How does a small antibody domain hold on to a helical surface where carboxylates sit right beside hydrophobic side chains? Acidic groups give up their water reluctantly and need polar partners in return, while the greasy residues next door are best covered. That is the problem posed by this site on a DUF86 domain-containing protein from a Gemmatimonadota bacterium, and the binder facing it is a nanobody. Every structure here is computed, and every verdict on binding comes from a prediction of the interface, with nothing measured.

Target sequence: MGADFSNLLLELDQLESELEAIRVVVDEGQEMYAAAPTAREAALRHLEMAMRHVLDSAWSLIEESQWEEPEDGLDAIEILAEEDVLPGPLAVSLIGLAEYATEHGESAGWDADAEESYERLSEAVDSLAEYQEYLHQYLKELG

Starting nanobody: QVQLQESGGGLVQPGGSLRLSCAASGTDVGKTAMGWYRQAPGKERELVASILGKNKLWYAESVEGRFTISRDNVKNTLYLQMNSLKPEDTAMYYCRDIRRNSWGQGTQVTVSS

Backbone model:
């Protein structure tokens, strides 16, 4: 199988960079996070960028696999779950994170509830790492 | 704006059954990701069952084989059929439109003799 996944792999590399930026903030702990509004705003922007890479990589895999074209980016995540690339709970988490990131990354990030946003970022660290693992494993099985 | 209203909760004996309903407006339950969650006192809210994609069903291990999620696109309603209920199923149950991150107000299920 000589499929060209280079664009997909580039998206996953960029996702890893955003994930690590989020992880640094989460690893400093909830107290430090709550006390640092500039760090909170930056972390939420990293989440927005990470979710864009998730959506773009999902779309790229669907396109290279010649599956039915998604209606939108969130449909792309649902298609990966339908094709058993992702487990259902991971897909649910990623959909919710994408919507959260849109709501708070564009306009309201500076006033987001620190406790809620820390919990969402903590969820994102776990879910983004799982997404990376499932995508890389899937591509390895194709190869 | 999405509005979700749960109903069908109540007090039931162990081994009994209930069917929860979630009437929706402002969204199409047949075209979005939908889920049922529950929250017991002092516990975190947890996903119990979901419908993703065209009909990809998922259930938490604790309810698999006992609960069935379904939807009626004509009535725009999501359902949770709960059979063989156990005291540990006691919780407030919530319907969620996952893509729009919209929640209902919840309906209480209490399983007790």
């Amino acid at each position: 199988m000589g499929a060209d996944f280079s664009n997909l792999l580039l998206e996953l590399d960029q996702l890893e960079s955003e994930l690590e930026a989020i992880r640094v903030v989460v690893d400093e702990g909830q107290e430090m996070y709550a006390a640092a509004p500039t760090a909170r705003e930056a972390a939420l922007r990293h989440l927005e960028m990470a979710m864009r890479h998730v959506l773009d990589s999902a779309w790229s895999l669907i396109e290279e696999s010649q599956w039915e074209e998604p209606e939108d980016g969130l449909d792309a995540i649902e298609i990966l779950a339908e094709e058993d690339v992702l487990p259902g709970p991971l897909a649910v988490s990623l959909i919710g994170l994408a919507e959260y990131a849109t709501e708070h990354g564009e306009s309201a990030g500076w006033d987001a509830d620190a406790e809620e946003s820390y919990e969402r970022l903590s969820e994102a660290v776990d879910s983004l790492a799982e997404y990376q693992e499932y995508l890389h494993q899937y591509l390895k099985e194709l190869g | 704006q999405v509005q979700l209203q749960e109903s069908g909760g109540g007090l039931v004996q162990p081994g009994g059954s209930l069917r929860l309903s979630c009437a929706a407006s402002g969204t199409d339950v047949g075209k979005t990701a939908m889920g049922w969650y529950r929250q017991a006192p002092g516990k975190e809210r947890e996903l119990v069952a979901s419908i993703l994609g065209k009909n990809k069903l998922w259930y938490a291990e604790s309810v698999e084989g006992r609960f069935t999620i379904s939807r009626d696109n004509v009535k725009n309603t999501l359902y949770l059929q709960m059979n063989s209920l156990k005291p540990e199923d006691t919780a407030m149950y919530y319907c969620r439109d996952i893509r729009r991150n919209s929640w209902g107000q919840g309906t209480q299920v209490t399983v007790s003799s």

Residues are numbered sequentially along each chain, without an antibody numbering scheme. All mutations are in the nanobody, and each variant is built on the best design so far.

In the starting model, the nanobody's CDR2 loop makes backbone hydrogen bonds to the target's Glu78 and Glu82 and a salt bridge to its Asp84. The nanobody's Leu47, Leu52 and Ile98 gather around the target's Val92, while Trp58 rests on the target's Pro89.

## Positions 52, 55 and 101

Q: Do L52A, N55L and N101L together raise predicted binding?

A: They don't; they lower it sharply. In the starting design, Leu52 in CDR2 lies against the target's Gly88 and Val92. The nanobody's Asn55 has no consistent partner, and its Asn101 in CDR3 only grazes the target's Arg120. The variant cannot be placed on the target with confidence. Shrinking the leucine may remove useful packing, but three simultaneous mutations leave the cause open.

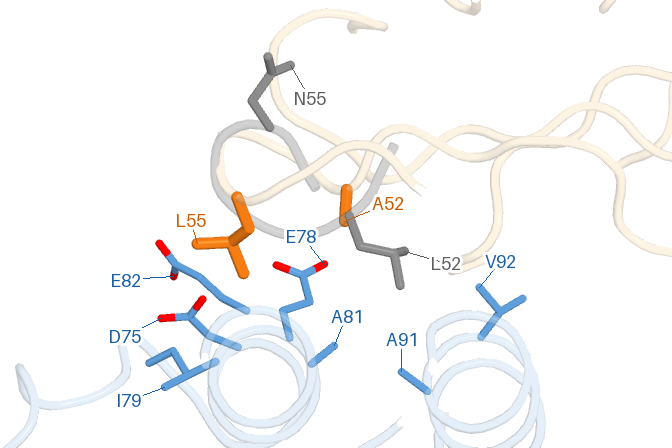
L52A and N55L near the target's Glu78, Glu82 and Val92, with old side chains in gray, new ones in orange and target residues in blue. The close-ups each come from a single predicted structure, whose polar contacts are dashed; only those that persist from model to model count as bonds in the text.

## Histidine at 98

Q: After I98H, does predicted binding go down?

A: Yes, it goes down. Ile98 in CDR3 covers the target's Val92 and Ile95, a natural match of aliphatic side chains. With histidine, the model finds no reliable binding arrangement. A flatter, more polar ring is plausibly a poorer cover for this patch, at least in the starting design.

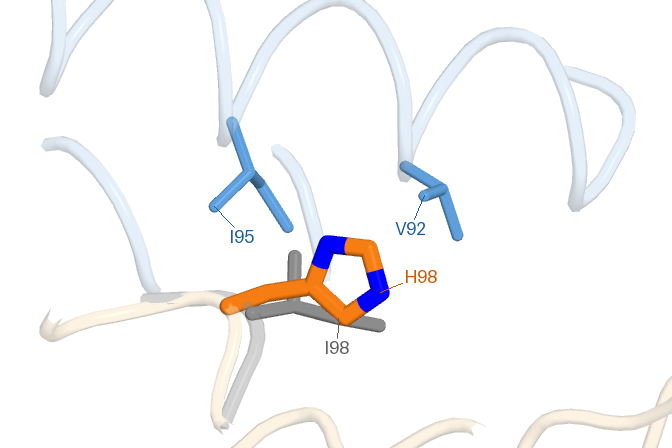
I98H laid onto the earlier design's pose, beside the target's Val92 and Ile95.

## Positions 53, 54 and 98

Q: What is the expected effect of combining G53N, K54R and I98H?

A: The combination is expected to enhance binding greatly, and it becomes the best design so far. In CDR2, Asn53 keeps the backbone hydrogen bond that glycine made to the target's Glu78. Lys54 offered a backbone hydrogen bond to the target's Glu82. Arg54 instead forms salt bridges with Asp75 and Glu82, hydrogen-bonds through the backbone to Glu78, and lies along Glu78, Ile79 and Glu82. Its broad guanidinium group is well suited to sharing a charge among carboxylates.

His98 retains the target's Val92 but lets go of Ile95. Nearby contacts shift too: Leu47 moves from the target's Val92 to Pro89, Leu52 trades Gly88 and Val92 for Glu78, and Trp58 picks up Gly88. Since I98H alone is unfavorable, the CDR2 pair probably drives the gain, though this variant cannot divide the credit.

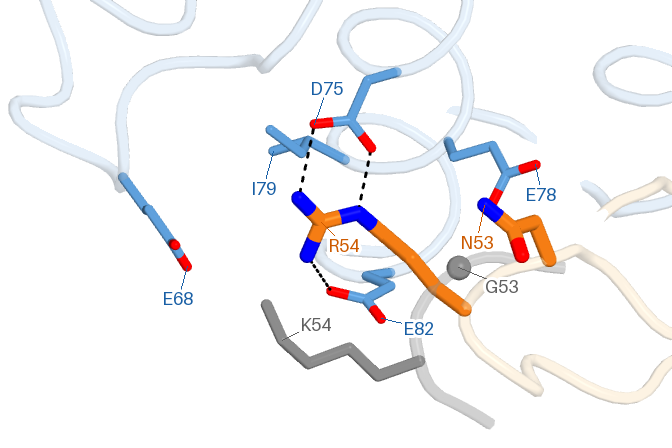
K54R and G53N with the target's Glu68, Asp75, Glu78, Ile79 and Glu82.

## Alanine at 50

Q: Is it correct to say that S50A outperforms the best design so far in predicted binding?

A: No, it underperforms by a wide margin. Serine and alanine at this CDR2 position both just brush the target's Val92. Elsewhere, Arg54 loses its packing on the target's Ile79, and Arg99 its packing on Ile95. The serine hydroxyl may help shape the binding surface, but the local contacts don't explain so large a drop.

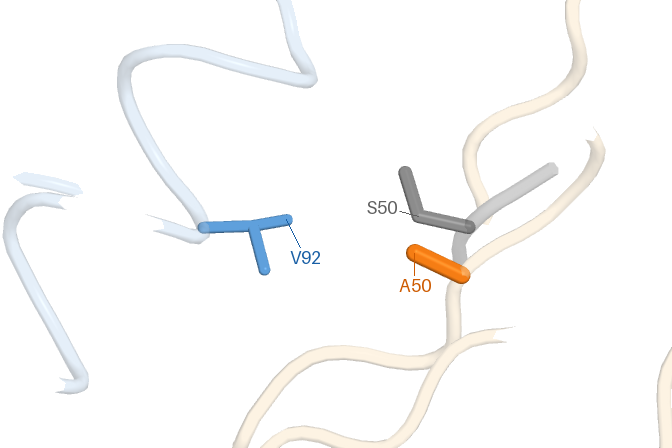
S50A next to the target's Val92.

## Positions 52, 54 and 96

Q: Would you expect L52W, R54W and R96H to destabilise the complex?

A: Yes, the complex is predicted to be much less stable, with no dependable pose. Leu52 lies against the target's Glu78, where tryptophan may be too bulky, and a tryptophan at 54 cannot replace arginine's salt bridges. R96H in CDR3 eases a clash of positive charges with the target's Arg120, but any benefit is hidden in the combined result.

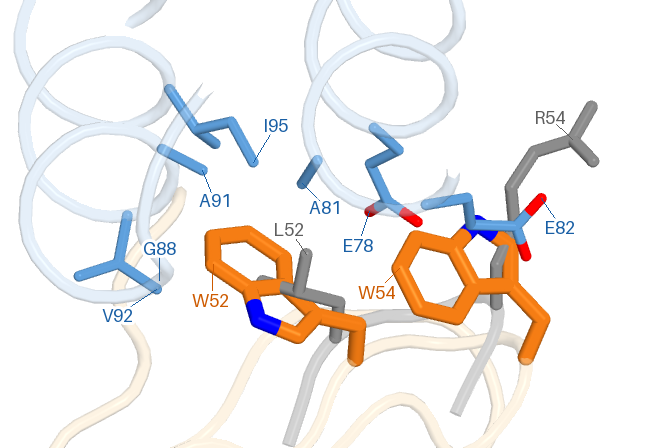
R54W and L52W laid onto the earlier design's pose, near the target's Glu78, Glu82 and Val92.

## Positions 53, 56 and 98

Q: Do N53K, K56E and H98I raise predicted binding?

A: They don't; it stays about level, so the best design so far is kept. Lys53 preserves the backbone hydrogen bond to the target's Glu78 and adds a salt bridge to Glu71. Ile98 again reaches both Val92 and Ile95 on the target. Against that, K56E turns a salt bridge with the target's Asp84 into a meeting of two negative charges.

Other contacts are exchanged as well: Leu47 regains the target's Val92, Arg99 pairs with Glu78 but leaves Ile95, and Arg54 stops packing on Glu82. Gains and losses may be cancelling, so none of the three mutations is shown to be neutral by itself.

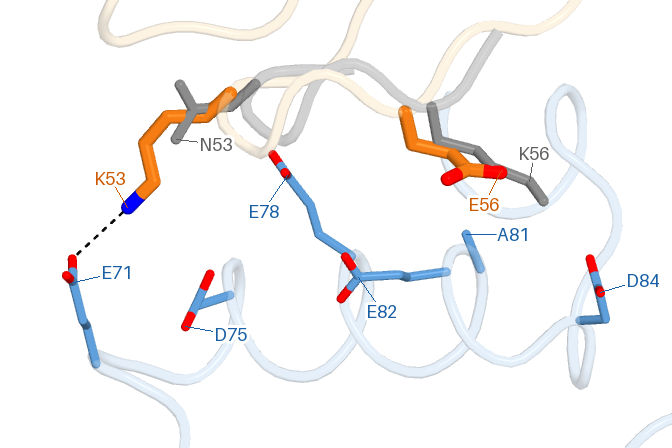
K56E and N53K with the target's Glu71, Glu78 and Asp84.

## Aspartate at 50

Q: Does predicted binding fall after S50D?

A: Yes, it falls steeply. Where Ser50 hardly reaches the target's Val92, aspartate presses against it. That extra contact puts a carboxylate beside a hydrophobic side chain, probably at a cost in lost hydration. As alanine also fares badly, the position seems to want something small, polar and uncharged.

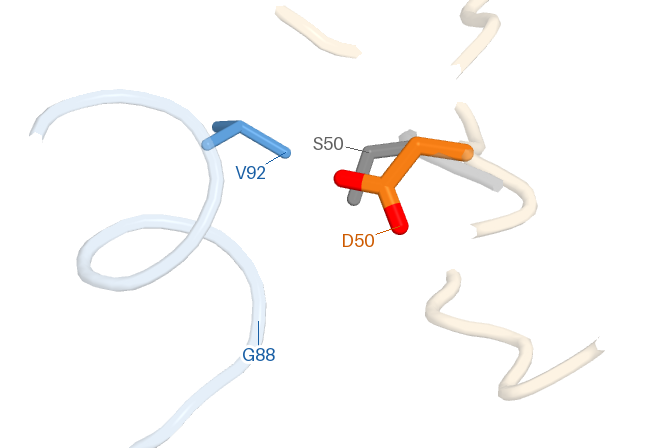
S50D beside the target's Gly88 and Val92.

## Methionine at 52

Q: What is the expected effect of L52M?

A: It is expected to diminish binding. Methionine keeps leucine's contact with the target's Glu78 and also reaches Val92, so the contacts alone don't account for the loss. One possibility is that branched leucine fills the space more firmly than a flexible, unbranched chain.

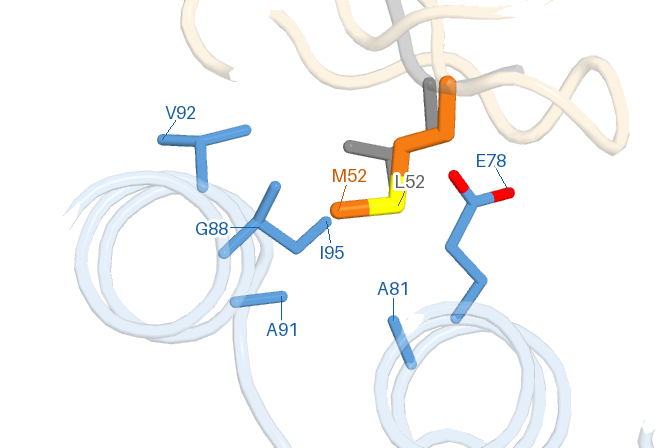
L52M among the target's Glu78, Ala81, Ala91 and Val92.

## Valine at 54

Q: Is R54V predicted to outperform the best design so far?

A: No, it falls far behind and yields no trustworthy pose. Valine is short and uncharged, so it can neither pair with the target's Asp75 and Glu82 nor stretch along the helix as arginine does. This single mutation points to Arg54 as an anchor.

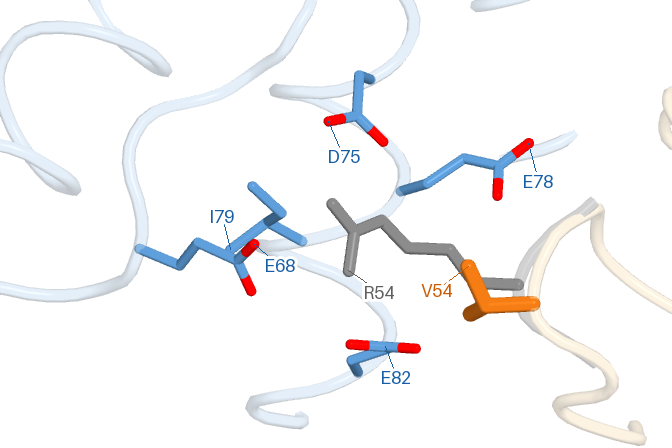
R54V laid onto the earlier design's pose, facing the target's Asp75, Glu78, Ile79 and Glu82.

## Lysine at 54

Q: Would you expect R54K to destabilise the complex?

A: Yes, the prediction is for severe destabilisation, and again the binder has no convincing placement. Restoring the original lysine keeps the positive charge, so charge alone is not enough in this design. Arginine's flat guanidinium can donate hydrogen bonds across a wider span than lysine's compact amine, which probably lets it engage the target's Asp75 and Glu82 at once.

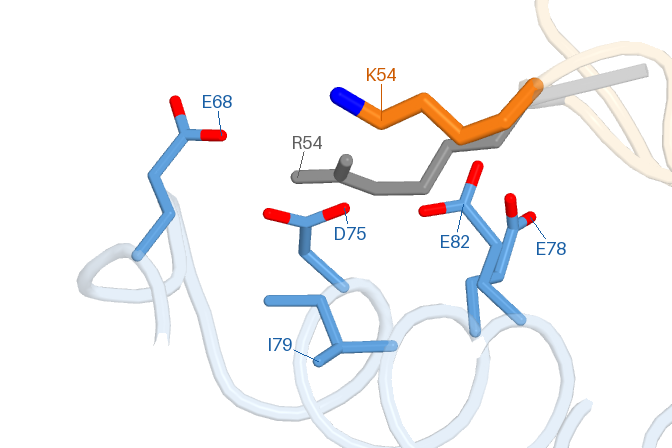
R54K laid onto the earlier design's pose, facing the target's Asp75, Glu78 and Glu82.

## Lysine at 96

Q: Does R96K raise predicted binding?

A: It does, and the mutation is carried forward. Lys96 still sits near the target's positively charged Arg120, so the repulsion has not vanished. The gains appear elsewhere in CDR3, where Arg99 forms a salt bridge with the target's Asp72 and Asn101 settles against its Gly96. The slimmer lysine may allow the loop to seat better.

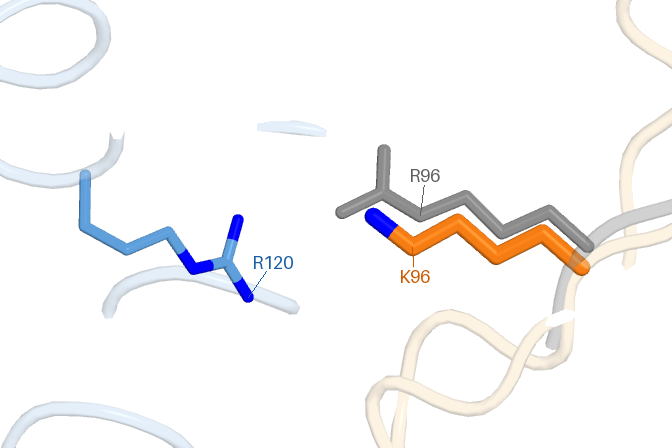
R96K near the target's Arg120.

## Tyrosine at 58

Q: Does predicted binding go down with W58Y?

A: Yes, and by a lot. Trp58 in CDR2 lies over the target's Gly88 and Pro89, where the lack of a glycine side chain lets a broad ring come close. The tyrosine variant has no well-defined pose. Its smaller ring presumably covers this spot less well than the indole.

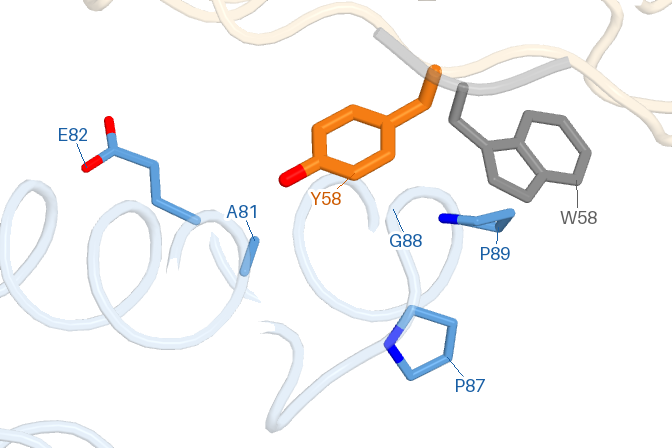
W58Y near the target's Pro87, Gly88 and Pro89.

## Glutamine at 52

Q: What effect is L52Q expected to have?

A: It is expected to weaken binding greatly, and the model cannot settle on a pose. Although Leu52 touches the target's acidic Glu78, a polar amide is no substitute. Leucine probably uses the hydrocarbon part of that glutamate, which would fit hydrophobic methionine doing less harm than glutamine.

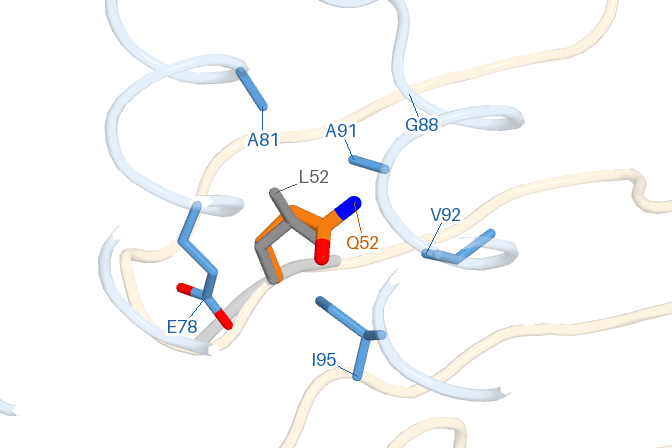
L52Q laid onto the earlier design's pose, near the target's Glu78, Ala91, Val92 and Ile95.

## Tyrosine at 99

Q: Is R99Y predicted to outperform the best design so far?

A: Yes, it does better and is carried forward. Arg99 in CDR3 pairs with the target's Asp72 and rests on Leu74. Tyrosine gives up the salt bridge, but packs against Leu74, Glu78 and Ile95 and hydrogen-bonds to Glu78. A ring with a polar tip appears to suit this boundary between hydrophobic and acidic surface.

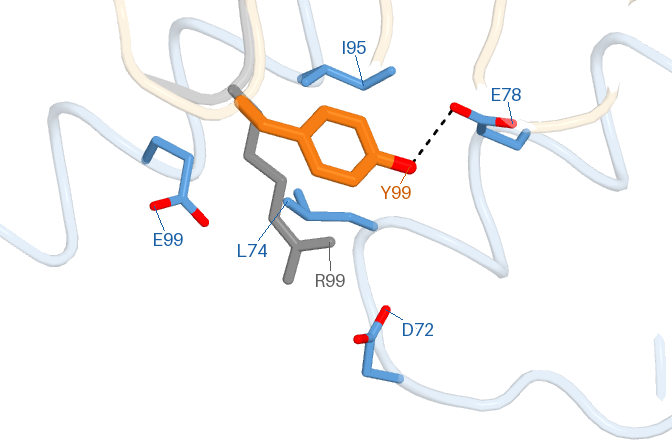
R99Y with the target's Asp72, Leu74, Glu78 and Ile95.

## Tryptophan at 99

Q: Would you expect Y99W to destabilise the complex?

A: Yes, the complex is predicted to be far less stable. Tryptophan keeps the contacts with the target's Leu74 and Ile95 and still hydrogen-bonds to Glu78, but it no longer packs against that glutamate. The larger ring may fit awkwardly, though this modest change in contacts hardly explains the size of the loss.

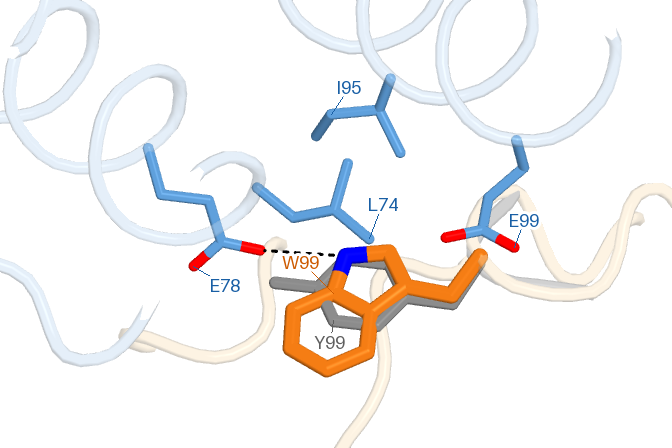
Y99W with the target's Leu74, Glu78, Ile95 and Glu99.

## What this target wants

The best design overall carries G53N, K54R, R96K, I98H and R99Y. It has a confidently modelled interface and is predicted to bind far better than the starting nanobody.

Final nanobody: QVQLQESGGGLVQPGGSLRLSCAASGTDVGKTAMGWYRQAPGKERELVASILNRNKLWYAESVEGRFTISRDNVKNTLYLQMNSLKPEDTAMYYCKDHYRNSWGQGTQVTVSS

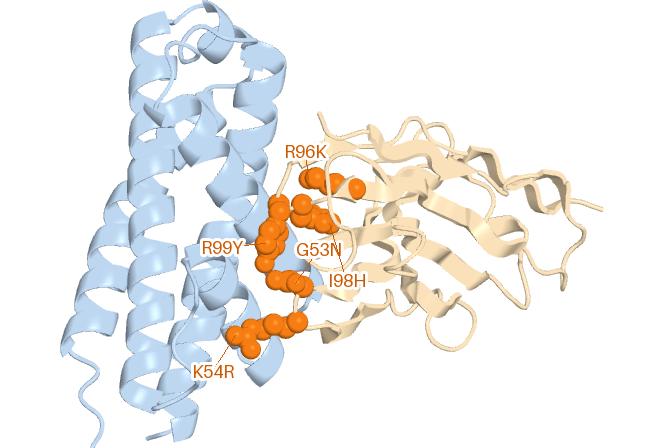
The final complex, with the target in pale blue, the nanobody in pale orange and the side chains that differ from the start as orange spheres.

The predictions favor arginine at nanobody position 54, which in the final model reaches the target's Glu68, Asp75 and Glu82. They also favor tyrosine at 99, spanning the target's Leu74, Glu78 and Ile95, tryptophan at 58 over its Gly88 and Pro89, and leucine at 52 against its Glu78. Position 50 does best with serine, and position 96 prefers lysine to arginine near the target's Arg120. The choices of Asn53, Lys56 and His98 are less settled, as their support comes from combined mutations, and histidine alone hurts the starting design.

The predictions argue against removing the guanidinium at 54, putting a polar side chain at 52 or a carboxylate at 50, shrinking the ring at 58, and enlarging it at 99. Even conservative swaps can be costly at these positions, and an extra contact is no guarantee of better predicted binding.